# Fitting an antibody to a Leptospira TolC sequence, mutation by mutation

The surface this antibody covers is a hydrophobic patch of helices and loops, with acidic side chains around its edge. The target is outer membrane protein TolC from Leptospira ryugenii, possibly just one domain of it. All structures and binding outcomes here come from computation, not experiment.

Target: MKIDEALQIMQSSLDSLKESEVIKVSIKVTPELVLLGKGSPFDSLGFVTLMTEMEDRMSRLTGQDIFFNIMEVSNFNIDNPFLSAQAFGEYMISLV

Starting antibody Fv: VH: EVQLQESGPSLVKPSQTLSLTCSVTGDSVTSRGWSWIRKFPGNKLEYMGYISSSGSTYYHPSLKSRISITRDTSKNQYYLQLNSVTTEDTATYYCAREPMHYWGQGTSVTVSS VL: DIVLTQSPATLSVTPGDSVSLSCRASQSGSGFYHWYQQKSHESPRLLIKYVISRVSGIPSRFSGSGSGTDFTLSINSVETEDFGMYFCQQAFYLPLTFGGGTKLEIK

Predicted starting complex, target first:
Amino acid sequence: MKIDEALQIMQSSLDSLKESEVIKVSIKVTPELVLLGKGSPFDSLGFVTLMTEMEDRMSRLTGQDIFFNIMEVSNFNIDNPFLSAQAFGEYMISLV
Amino acid sequence: EVQLQESGPSLVKPSQTLSLTCSVTGDSVTSRGWSWIRKFPGNKLEYMGYISSSGSTYYHPSLKSRISITRDTSKNQYYLQLNSVTTEDTATYYCAREPMHYWGQGTSVTVSS
Amino acid sequence: DIVLTQSPATLSVTPGDSVSLSCRASQSGSGFYHWYQQKSHESPRLLIKYVISRVSGIPSRFSGSGSGTDFTLSINSVETEDFGMYFCQQAFYLPLTFGGGTKLEIK
């Protein structure tokens, strides 16, 4: 899996969240999009729903039971949590 | 399919070191994070710590002075070492893949004279 | 550490009853709350991830709900195989912590 494919899985997941009204506006995935932390457009429900949607898509794609561990994302610091779409996409690649 | 199996002694004397092995099949010990959890008599669960895919470790603060979690990539195993045990370390010990969806069967350890 | 308080400690019911198990967190874990079942002589089994998301293979009679620091596991029409221990977990802040458990037992 390449980074463009990981970002597309994120985009499809966000489109589904918009359709189900978990988020109120359409959000375009860029590498700089903040998923968690300062500047994130998501509340807690939005974030964990996005995680679940991506886990489901990744599980179907890989045939594996995907369950993300954000502590494995490069440079993630629980004392000042911050996740970009780029960093999370790289983590997603590492799971396949 | 991912499978985990704990192994090690069922009886350890106070002041000794408890050493347990988790054997992993169906996944690489370097592709995920792996943890140790224990369940005390009375059904209290305690997260002891983990080793990340990169080999970095986290330890519960109450155990930090006496716990070590390591791995052997050639054997696809990871290990718990708990030093200076007391009767309060009597528990069932589980290994698990992070996040904790896949668990071993558990191994009962008694610390007694 | 985030302390998780589960109530009641024991819940005695007849098969067919519907029940709710409570978990309260001492501070928010950002939606990273999970529910486990543990039957006698078995390893814990993940039922619900992220408050509401049922894991594949878990019967639909199990559901999760809640927000903020108050979370509930509901079992609609308890079956005999459901008796055992239930634990909530917060999985956002280290150390990861578990609730003290609720024992679901036959009346």
């Amino acid at each position: 899996m390449k980074i463009d494919e990981a970002l597309q899985i994120m985009q499809s997941s966000l489109d589904s969240l918009k359709e189900s009204e978990v988020i109120k506006v359409s959000i375009k995935v860029t590498p700089e999009l903040v998923l968690l932390g300062k500047g994130s457009p998501f509340d807690s429900l939005g974030f964990v729903t996005l995680m679940t949607e991506m886990e489901d898509r990744m599980s179907r794609l890989t045939g594996q039971d995907i369950f993300f561990n954000i502590m494995e994302v490069s440079n993630f610091n629980i004392d000042n949590p911050f996740l970009s779409a780029q960093a999370f996409g790289e983590y997603m690649i590492s799971l396949v | 399919e991912v499978q985990l199996q704990e192994s090690g002694p069922s009886l350890v004397k106070p002041s000794q070191t408890l050493s347990l092995t988790c054997s992993v099949t169906g996944d690489s010990v370097t592709s995920r994070g792996w943890s140790w959890i224990r369940k005390f008599p009375g059904n209290k669960l305690e997260y002891m710590g983990y080793i990340s895919s990169s080999g970095s470790t986290y330890y519960h603060p109450s155990l930090k002075s006496r716990i070590s979690i390591t791995r052997d990539t050639s054997k696809n195993q990871y290990y718990l070492q708990l030093n200076s045990v007391t009767t309060e370390d009597t528990a069932t010990y589980y290994c698990a893949r992070e996040p904790m969806h896949y668990w071993g069967q558990g191994t009962s350890v008694t610390v007694s004279s | 550490d985030i302390v998780l308080t589960q109530s009641p400690a024991t819940l005695s019911v007849t098969p067919g009853d519907s029940v709710s198990l409570s978990c309260r967190a001492s501070q928010s874990g950002s939606g990273f709350y999970h529910w486990y079942q543990q039957k006698s002589h078995e390893s814990p089994r993940l039922l619900i991830k992220y408050v509401i998301s049922r894991v594949s293979g878990i019967p639909s009679r199990f559901s999760g709900s809640g927000s903020g620091t108050d979370f509930t596991l509901s079992i609609n029409s308890v079956e005999t195989e459901d008796f055992g221990m239930y634990f909530c977990q917060q999985a956002f802040y280290l150390p990861l912590t578990f609730g003290g458990g609720t024992k679901l037992e036959i009346k």

Antibody residues are marked HC (heavy chain) or LC (light chain), and unmarked residues belong to the target. Numbering is sequential along each chain.

At the start, the light chain covers Phe47, Val48 and Ile70, both chains meet Phe67, and polar contacts reach Glu55, Asp65 and Glu72. Each variant is built on, and compared with, the best design so far: the parent sequence.

## 1. HC G33H + HC E98L + LC S30Y + LC Y50E

Modelling places HC G33H + HC E98L + LC S30Y + LC Y50E far below the parent sequence. The first three positions only graze the target, but LC Tyr50 in CDR-L2 rests on Val48, Met51 and Phe67 and hydrogen-bonds to Glu55. A glutamate there might repel Glu55, though with four mutations and no reliable pose, the cause stays open.

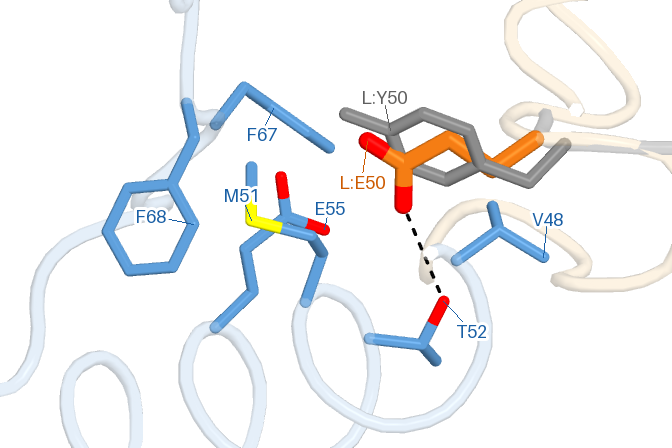
LC Y50E near Val48, Met51, Glu55 and Phe67, with the old side chain gray, the new one orange and target residues blue. Dashes in these pictures mark polar contacts in a single prediction; the text follows the consensus of the predictions, so the two can differ.

## 2. LC S53G

LC S53G likely makes a much poorer binder. LC Ser53 sits against the helix residue Thr52, while glycine keeps no lasting contact. Losing that small side chain may both leave a gap and loosen CDR-L2.

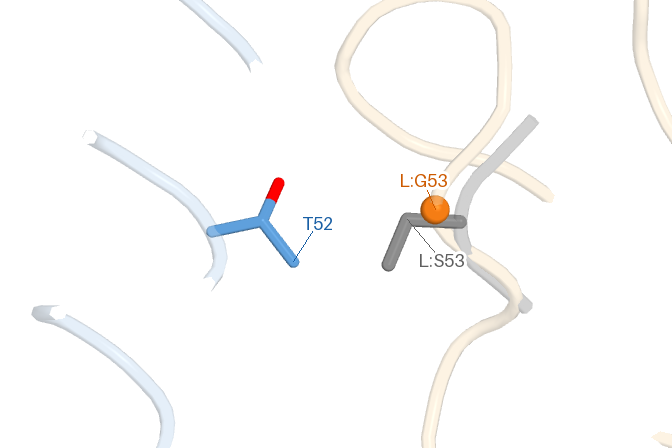
LC S53G beside Thr52.

## 3. LC F32L

LC F32L is predicted to weaken binding. The ring of LC Phe32 in CDR-L1 covers Phe47, Val48 and Ile70, whereas leucine only brushes Phe47 and Ile70. LC Phe92 also loses Leu36 and Ile78. A new hydrogen bond from LC Ser53 to Thr52 apparently cannot make up for the thinner packing.

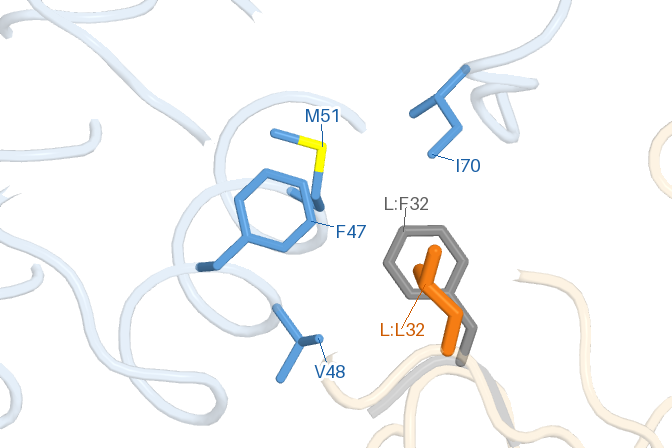
LC F32L among Phe47, Val48, Met51 and Ile70.

## 4. LC V55I

With LC V55I, the modelled interaction is more favourable, and this variant becomes the parent sequence. Neither side chain makes steady contact with the target, but LC Ser53 gains a hydrogen bond to Thr52. The extra methyl group may act indirectly, by settling CDR-L2.

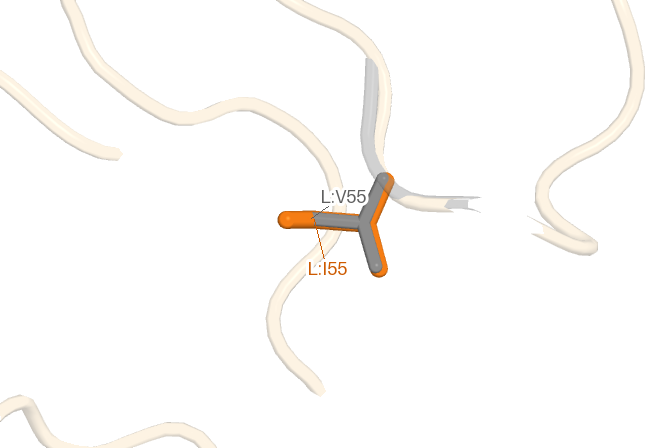
LC V55I, with no target residue close enough to draw.

## 5. HC H101K

Carrying HC H101K, the antibody is predicted to be a stronger binder, so the mutation is kept. HC His101 in CDR-H3 hydrogen-bonds to Asp65; lysine lies against that residue and forms a salt bridge with it. A dependable positive charge probably suits the carboxylate better than a mostly neutral histidine.

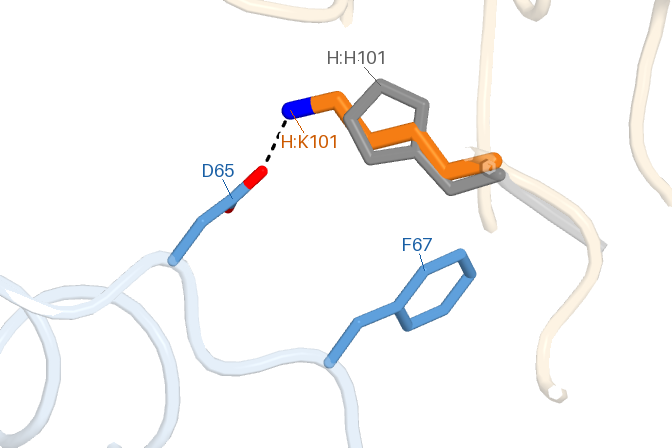
HC H101K next to Asp65 and Phe67.

## 6. HC P99S

With HC P99S, the predicted hold on the target loosens sharply. HC Pro99 nestles against the loop of Phe67, Phe68 and Asn69, and the serine variant finds no convincing pose. Proline likely supplies both a nonpolar surface and a rigid shape for CDR-H3.

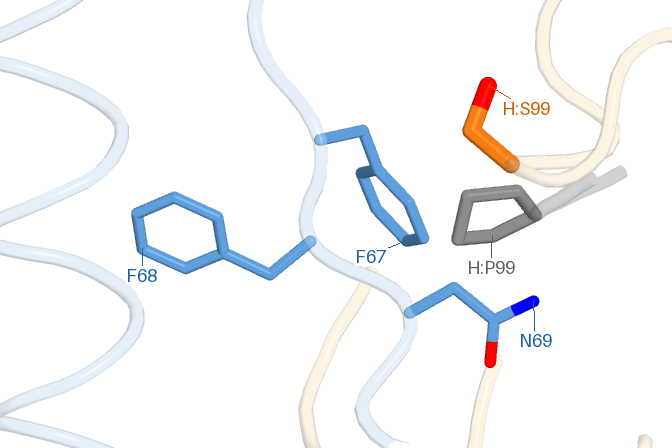
HC P99S against Phe67, Phe68 and Asn69.

## 7. LC G31N

The calculations put LC G31N about level with the parent sequence, which stays. Where glycine skims Ser44 and Val48, asparagine packs against both and hydrogen-bonds to Ser44. These gains may merely repay the cost of stripping water from a polar group.

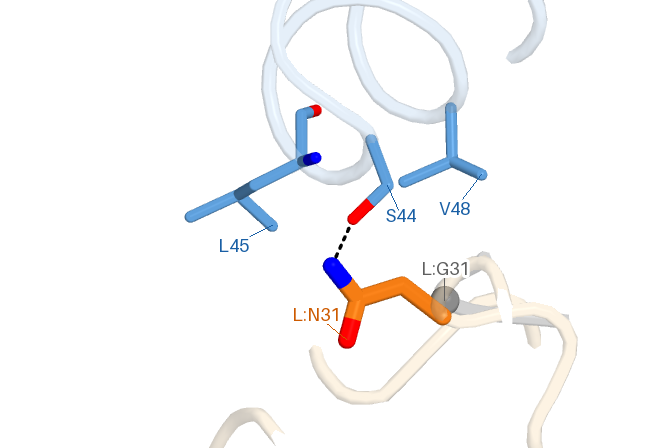
LC G31N near Ser44, Leu45 and Val48.

## 8. HC S53Q + HC P99L + LC Y50S + LC Y93R

HC S53Q + HC P99L + LC Y50S + LC Y93R likely gives a far poorer binder. All four replace contacting residues: HC Ser53 bonds to Glu72, HC Pro99 and LC Tyr50 flank Phe67, and LC Tyr93 rests on Ile78. No trustworthy pose emerges, and the loss cannot be assigned to one mutation.

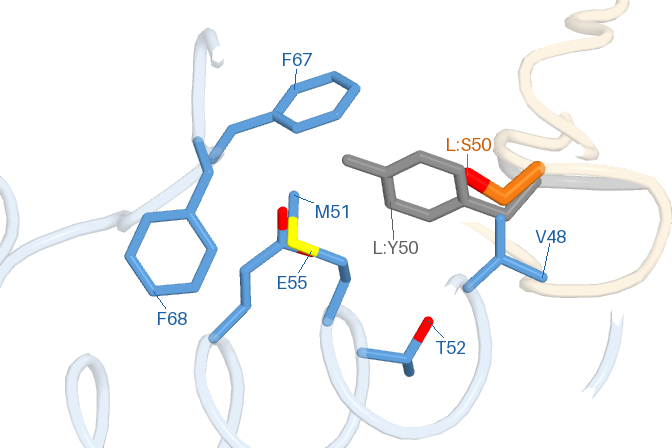
LC Y50S laid onto the earlier design's pose, near Val48, Met51, Glu55 and Phe67.

## 9. HC R32I + HC Y50L + HC E98T + LC K49Y

HC R32I + HC Y50L + HC E98T + LC K49Y is expected to bind much worse. HC Glu98 hardly reaches Asn69, but the other mutations remove groups that bond to the target: HC Arg32 to Gln64, HC Tyr50 to Asn69 and Glu72, and LC Lys49 to Glu55. The pose is too uncertain to say which matters most.

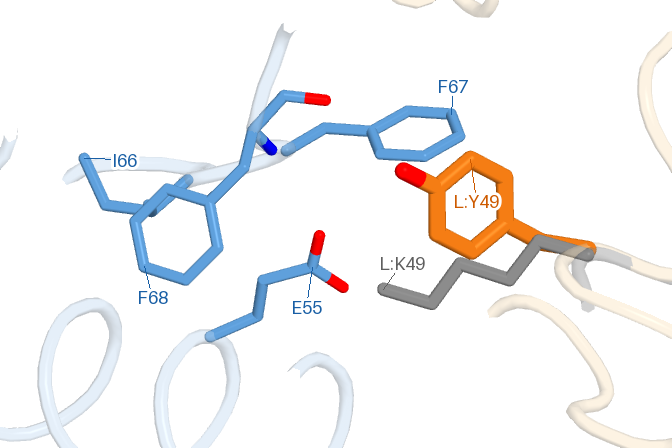
LC K49Y laid onto the earlier design's pose, near Glu55, Ile66, Phe67 and Phe68.

## 10. LC Y50R

Under LC Y50R, the computed interaction is essentially unaffected, and tyrosine stays. Arginine keeps Val48, gives up packing on Met51 and Phe67, and forms a hydrogen bond to Thr52 and a salt bridge to Glu55. It looks like an even trade of aromatic packing for polar contacts.

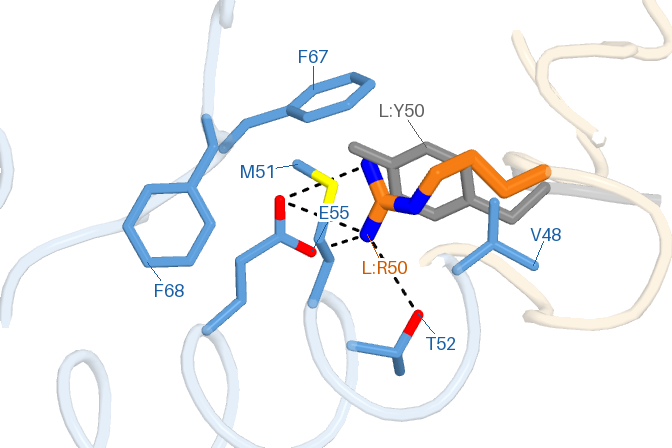
LC Y50R among Val48, Met51, Thr52, Glu55 and Phe67.

## 11. LC K49H

Carrying LC K49H, the antibody is predicted to be a far weaker binder. The framework residue LC Lys49 leans on Phe67 and forms a salt bridge with Glu55. Histidine packs against Thr52 and Phe67 but loses the bridge, while LC Tyr50 lets go of Glu55 and Phe67. Lysine's reach and charge seem to anchor this region.

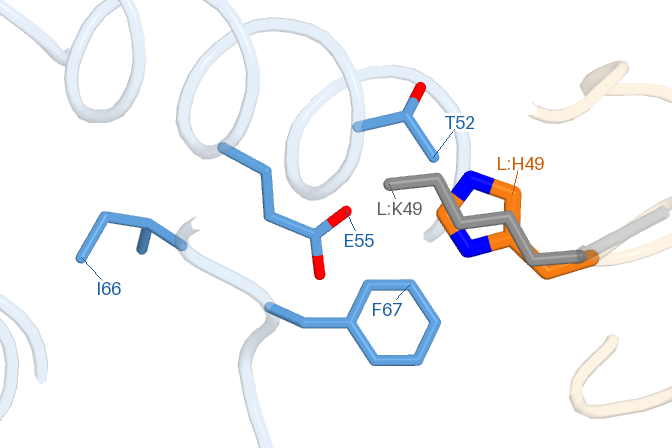
LC K49H near Thr52, Glu55, Ile66 and Phe67.

## 12. HC R32F

With HC R32F, the modelled grip is about unchanged, and the mutation is not kept. HC Arg32 in CDR-H1 hydrogen-bonds to Gln64 and touches Leu95, while phenylalanine only grazes Glu72. HC Tyr50 also loses its bonds to Asn69 and Glu72, and LC Tyr50 its bond to Glu55. These contacts appear dispensable.

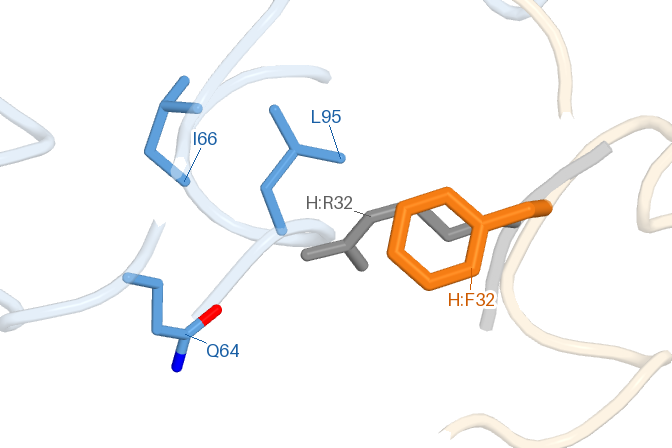
HC R32F near Gln64, Ile66 and Leu95.

## 13. HC K101L

Prediction ranks HC K101L well below the parent sequence. Leucine still touches Asp65 but cannot form the salt bridge, and LC Tyr93 slips off Ile78. The three residues tried here suggest that Asp65 prefers a positive charge, accepts a hydrogen bond and is poorly served by hydrocarbon alone.

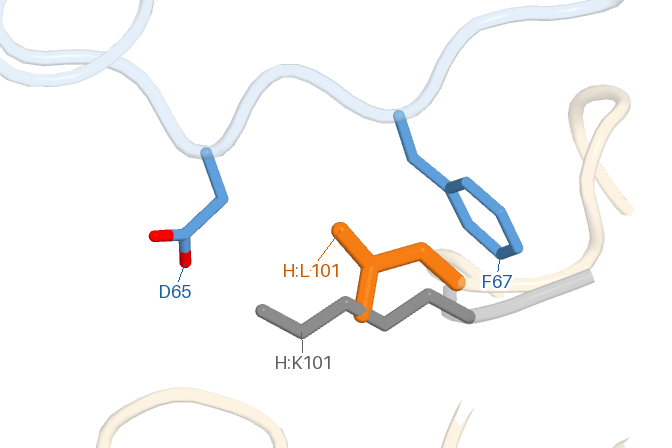
HC K101L beside Asp65 and Phe67.

## 14. LC Y93M

LC Y93M likely makes a poorer binder. LC Tyr93 in CDR-L3 rests on Ile78, which methionine scarcely reaches, and neighbouring LC Phe92 loses Ile70 and Ile78. The stiff ring may help hold both side chains against the target.

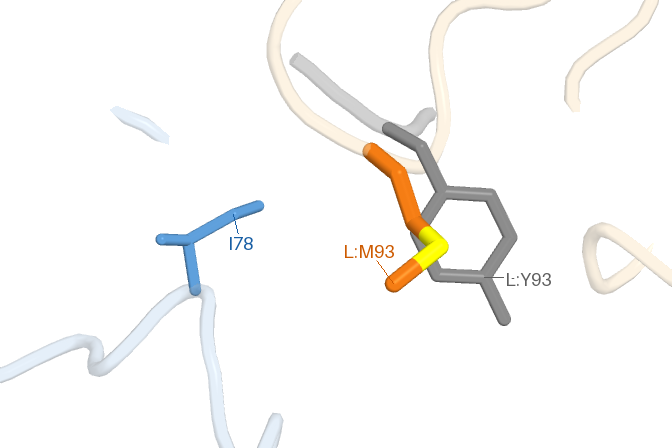
LC Y93M next to Ile78.

## 15. HC R32I

HC R32I alone is predicted to make binding much worse. Like phenylalanine, isoleucine gives up Gln64 and Leu95, and HC Tyr50 loses its hydrogen bonds; the backbone of HC Gly33 gains one to Glu72. Since phenylalanine is tolerated with similar losses, the contacts do not explain this drop. Isoleucine's branching near the backbone may suit the loop badly.

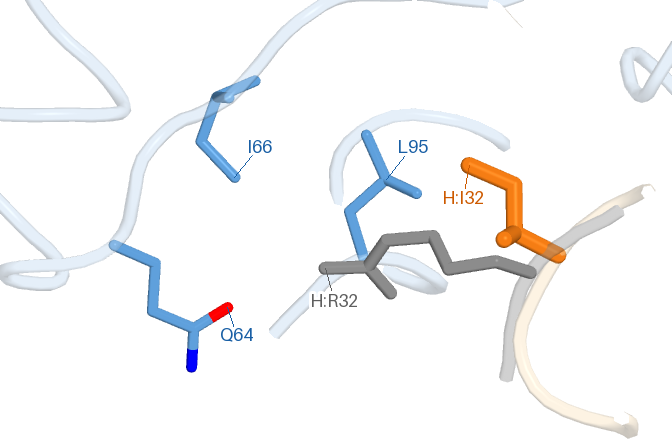
HC R32I near Gln64, Ile66 and Leu95.

## 16. HC G33S

HC G33S leaves the predicted interaction much as it was, and glycine stays. Serine turns a faint contact with Glu72 into backbone and side-chain hydrogen bonds. However, HC Tyr50 loses Asn69 and Glu72, and LC Tyr50 loses Glu55, so gains and losses plausibly cancel.

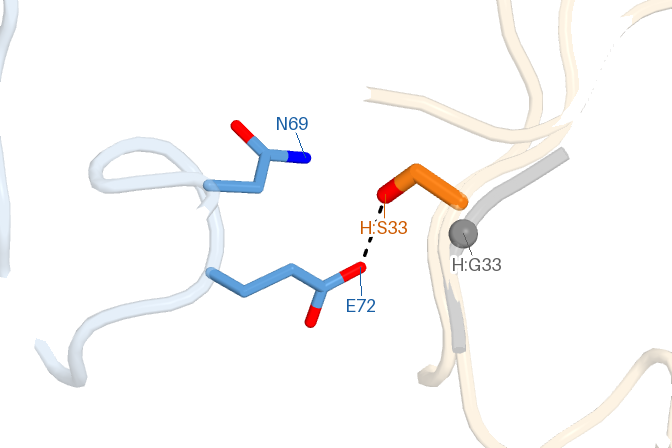
HC G33S beside Asn69 and Glu72.

## 17. HC M100L + LC S30K + LC V51I + LC L96K

Carrying HC M100L + LC S30K + LC V51I + LC L96K, the antibody is predicted to bind more strongly, and all four join the parent sequence. HC Leu100, like methionine, makes no steady contact, and LC Lys30 skims Ser44 and Val48 as serine did. LC Ile51 and LC Lys96 newly brush Leu45 and Met71, respectively.

HC Tyr50 trades its hydrogen bonds for packing on Met71, and LC Tyr50 loses its bond to Glu55. Added positive charge may suit this acidic target, but the contacts offer no clear explanation and no single mutation can take the credit.

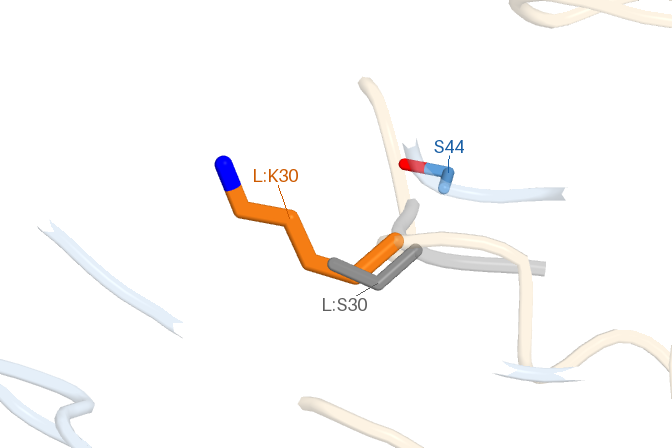
LC S30K near Ser44.

## 18. HC S53Y + HC Y102I + LC K30R + LC F92L

With HC S53Y + HC Y102I + LC K30R + LC F92L, the computed hold loosens. HC Tyr53 packs against Glu72 without serine's hydrogen bonds, and HC Ile102 loses tyrosine's bond and packing with Asp65. LC Leu92 keeps Ile70 and Ile78 but drops Leu36 and Pro81, while LC Arg30 makes only glancing contacts. Together these losses probably outweigh new packing on Leu45 and Pro81 by other light-chain residues.

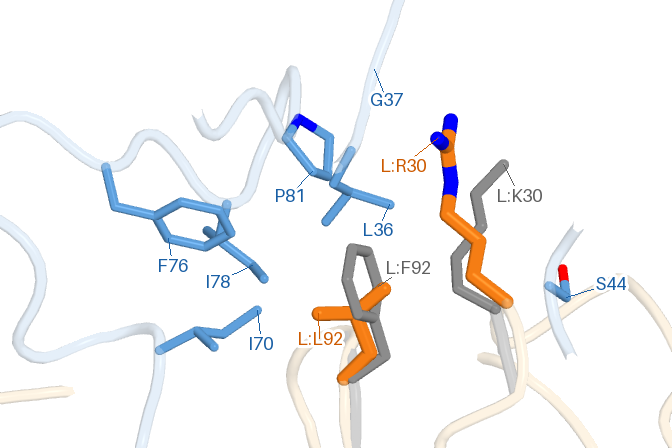
LC F92L + LC K30R, with Leu36, Ser44, Ile70, Ile78 and Pro81 among the target residues drawn.

## What this target wants

The best design is variant 17, which carries HC M100L + HC H101K + LC S30K + LC V51I + LC V55I + LC L96K. It has a confidently modelled interface and is predicted to bind far better than the starting antibody.

Final sequence: VH: EVQLQESGPSLVKPSQTLSLTCSVTGDSVTSRGWSWIRKFPGNKLEYMGYISSSGSTYYHPSLKSRISITRDTSKNQYYLQLNSVTTEDTATYYCAREPLKYWGQGTSVTVSS VL: DIVLTQSPATLSVTPGDSVSLSCRASQSGKGFYHWYQQKSHESPRLLIKYIISRISGIPSRFSGSGSGTDFTLSINSVETEDFGMYFCQQAFYLPKTFGGGTKLEIK

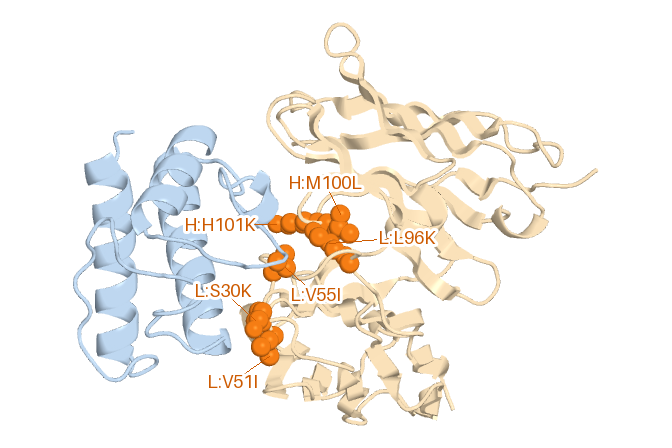
The final complex, with the target pale blue, the antibody pale orange and side chains that differ from the start as orange spheres.

The predictions favor lysines at LC 49 and HC 101, paired with Glu55 and Asp65. Between them, they favor proline at HC 99 against the Phe67 loop. Aromatic rings suit LC 32, over Phe47, Val48 and Ile70, and LC 93, on Ile78. Serine suits LC 53 beside Thr52, helped perhaps by isoleucine at LC 55.

LC Phe92, HC Ser53 and HC Tyr102 also carry the interface, although none is tested alone. LC 50 accepts tyrosine or arginine, and extra hydrogen bonds from LC 31 or HC 33 bring no predicted gain.

The models argue against removing either salt bridge, swapping the tested rings at LC 32 and LC 93 for leucine or methionine, replacing HC Pro99 with serine, or placing glycine at LC 53 or isoleucine at HC 32.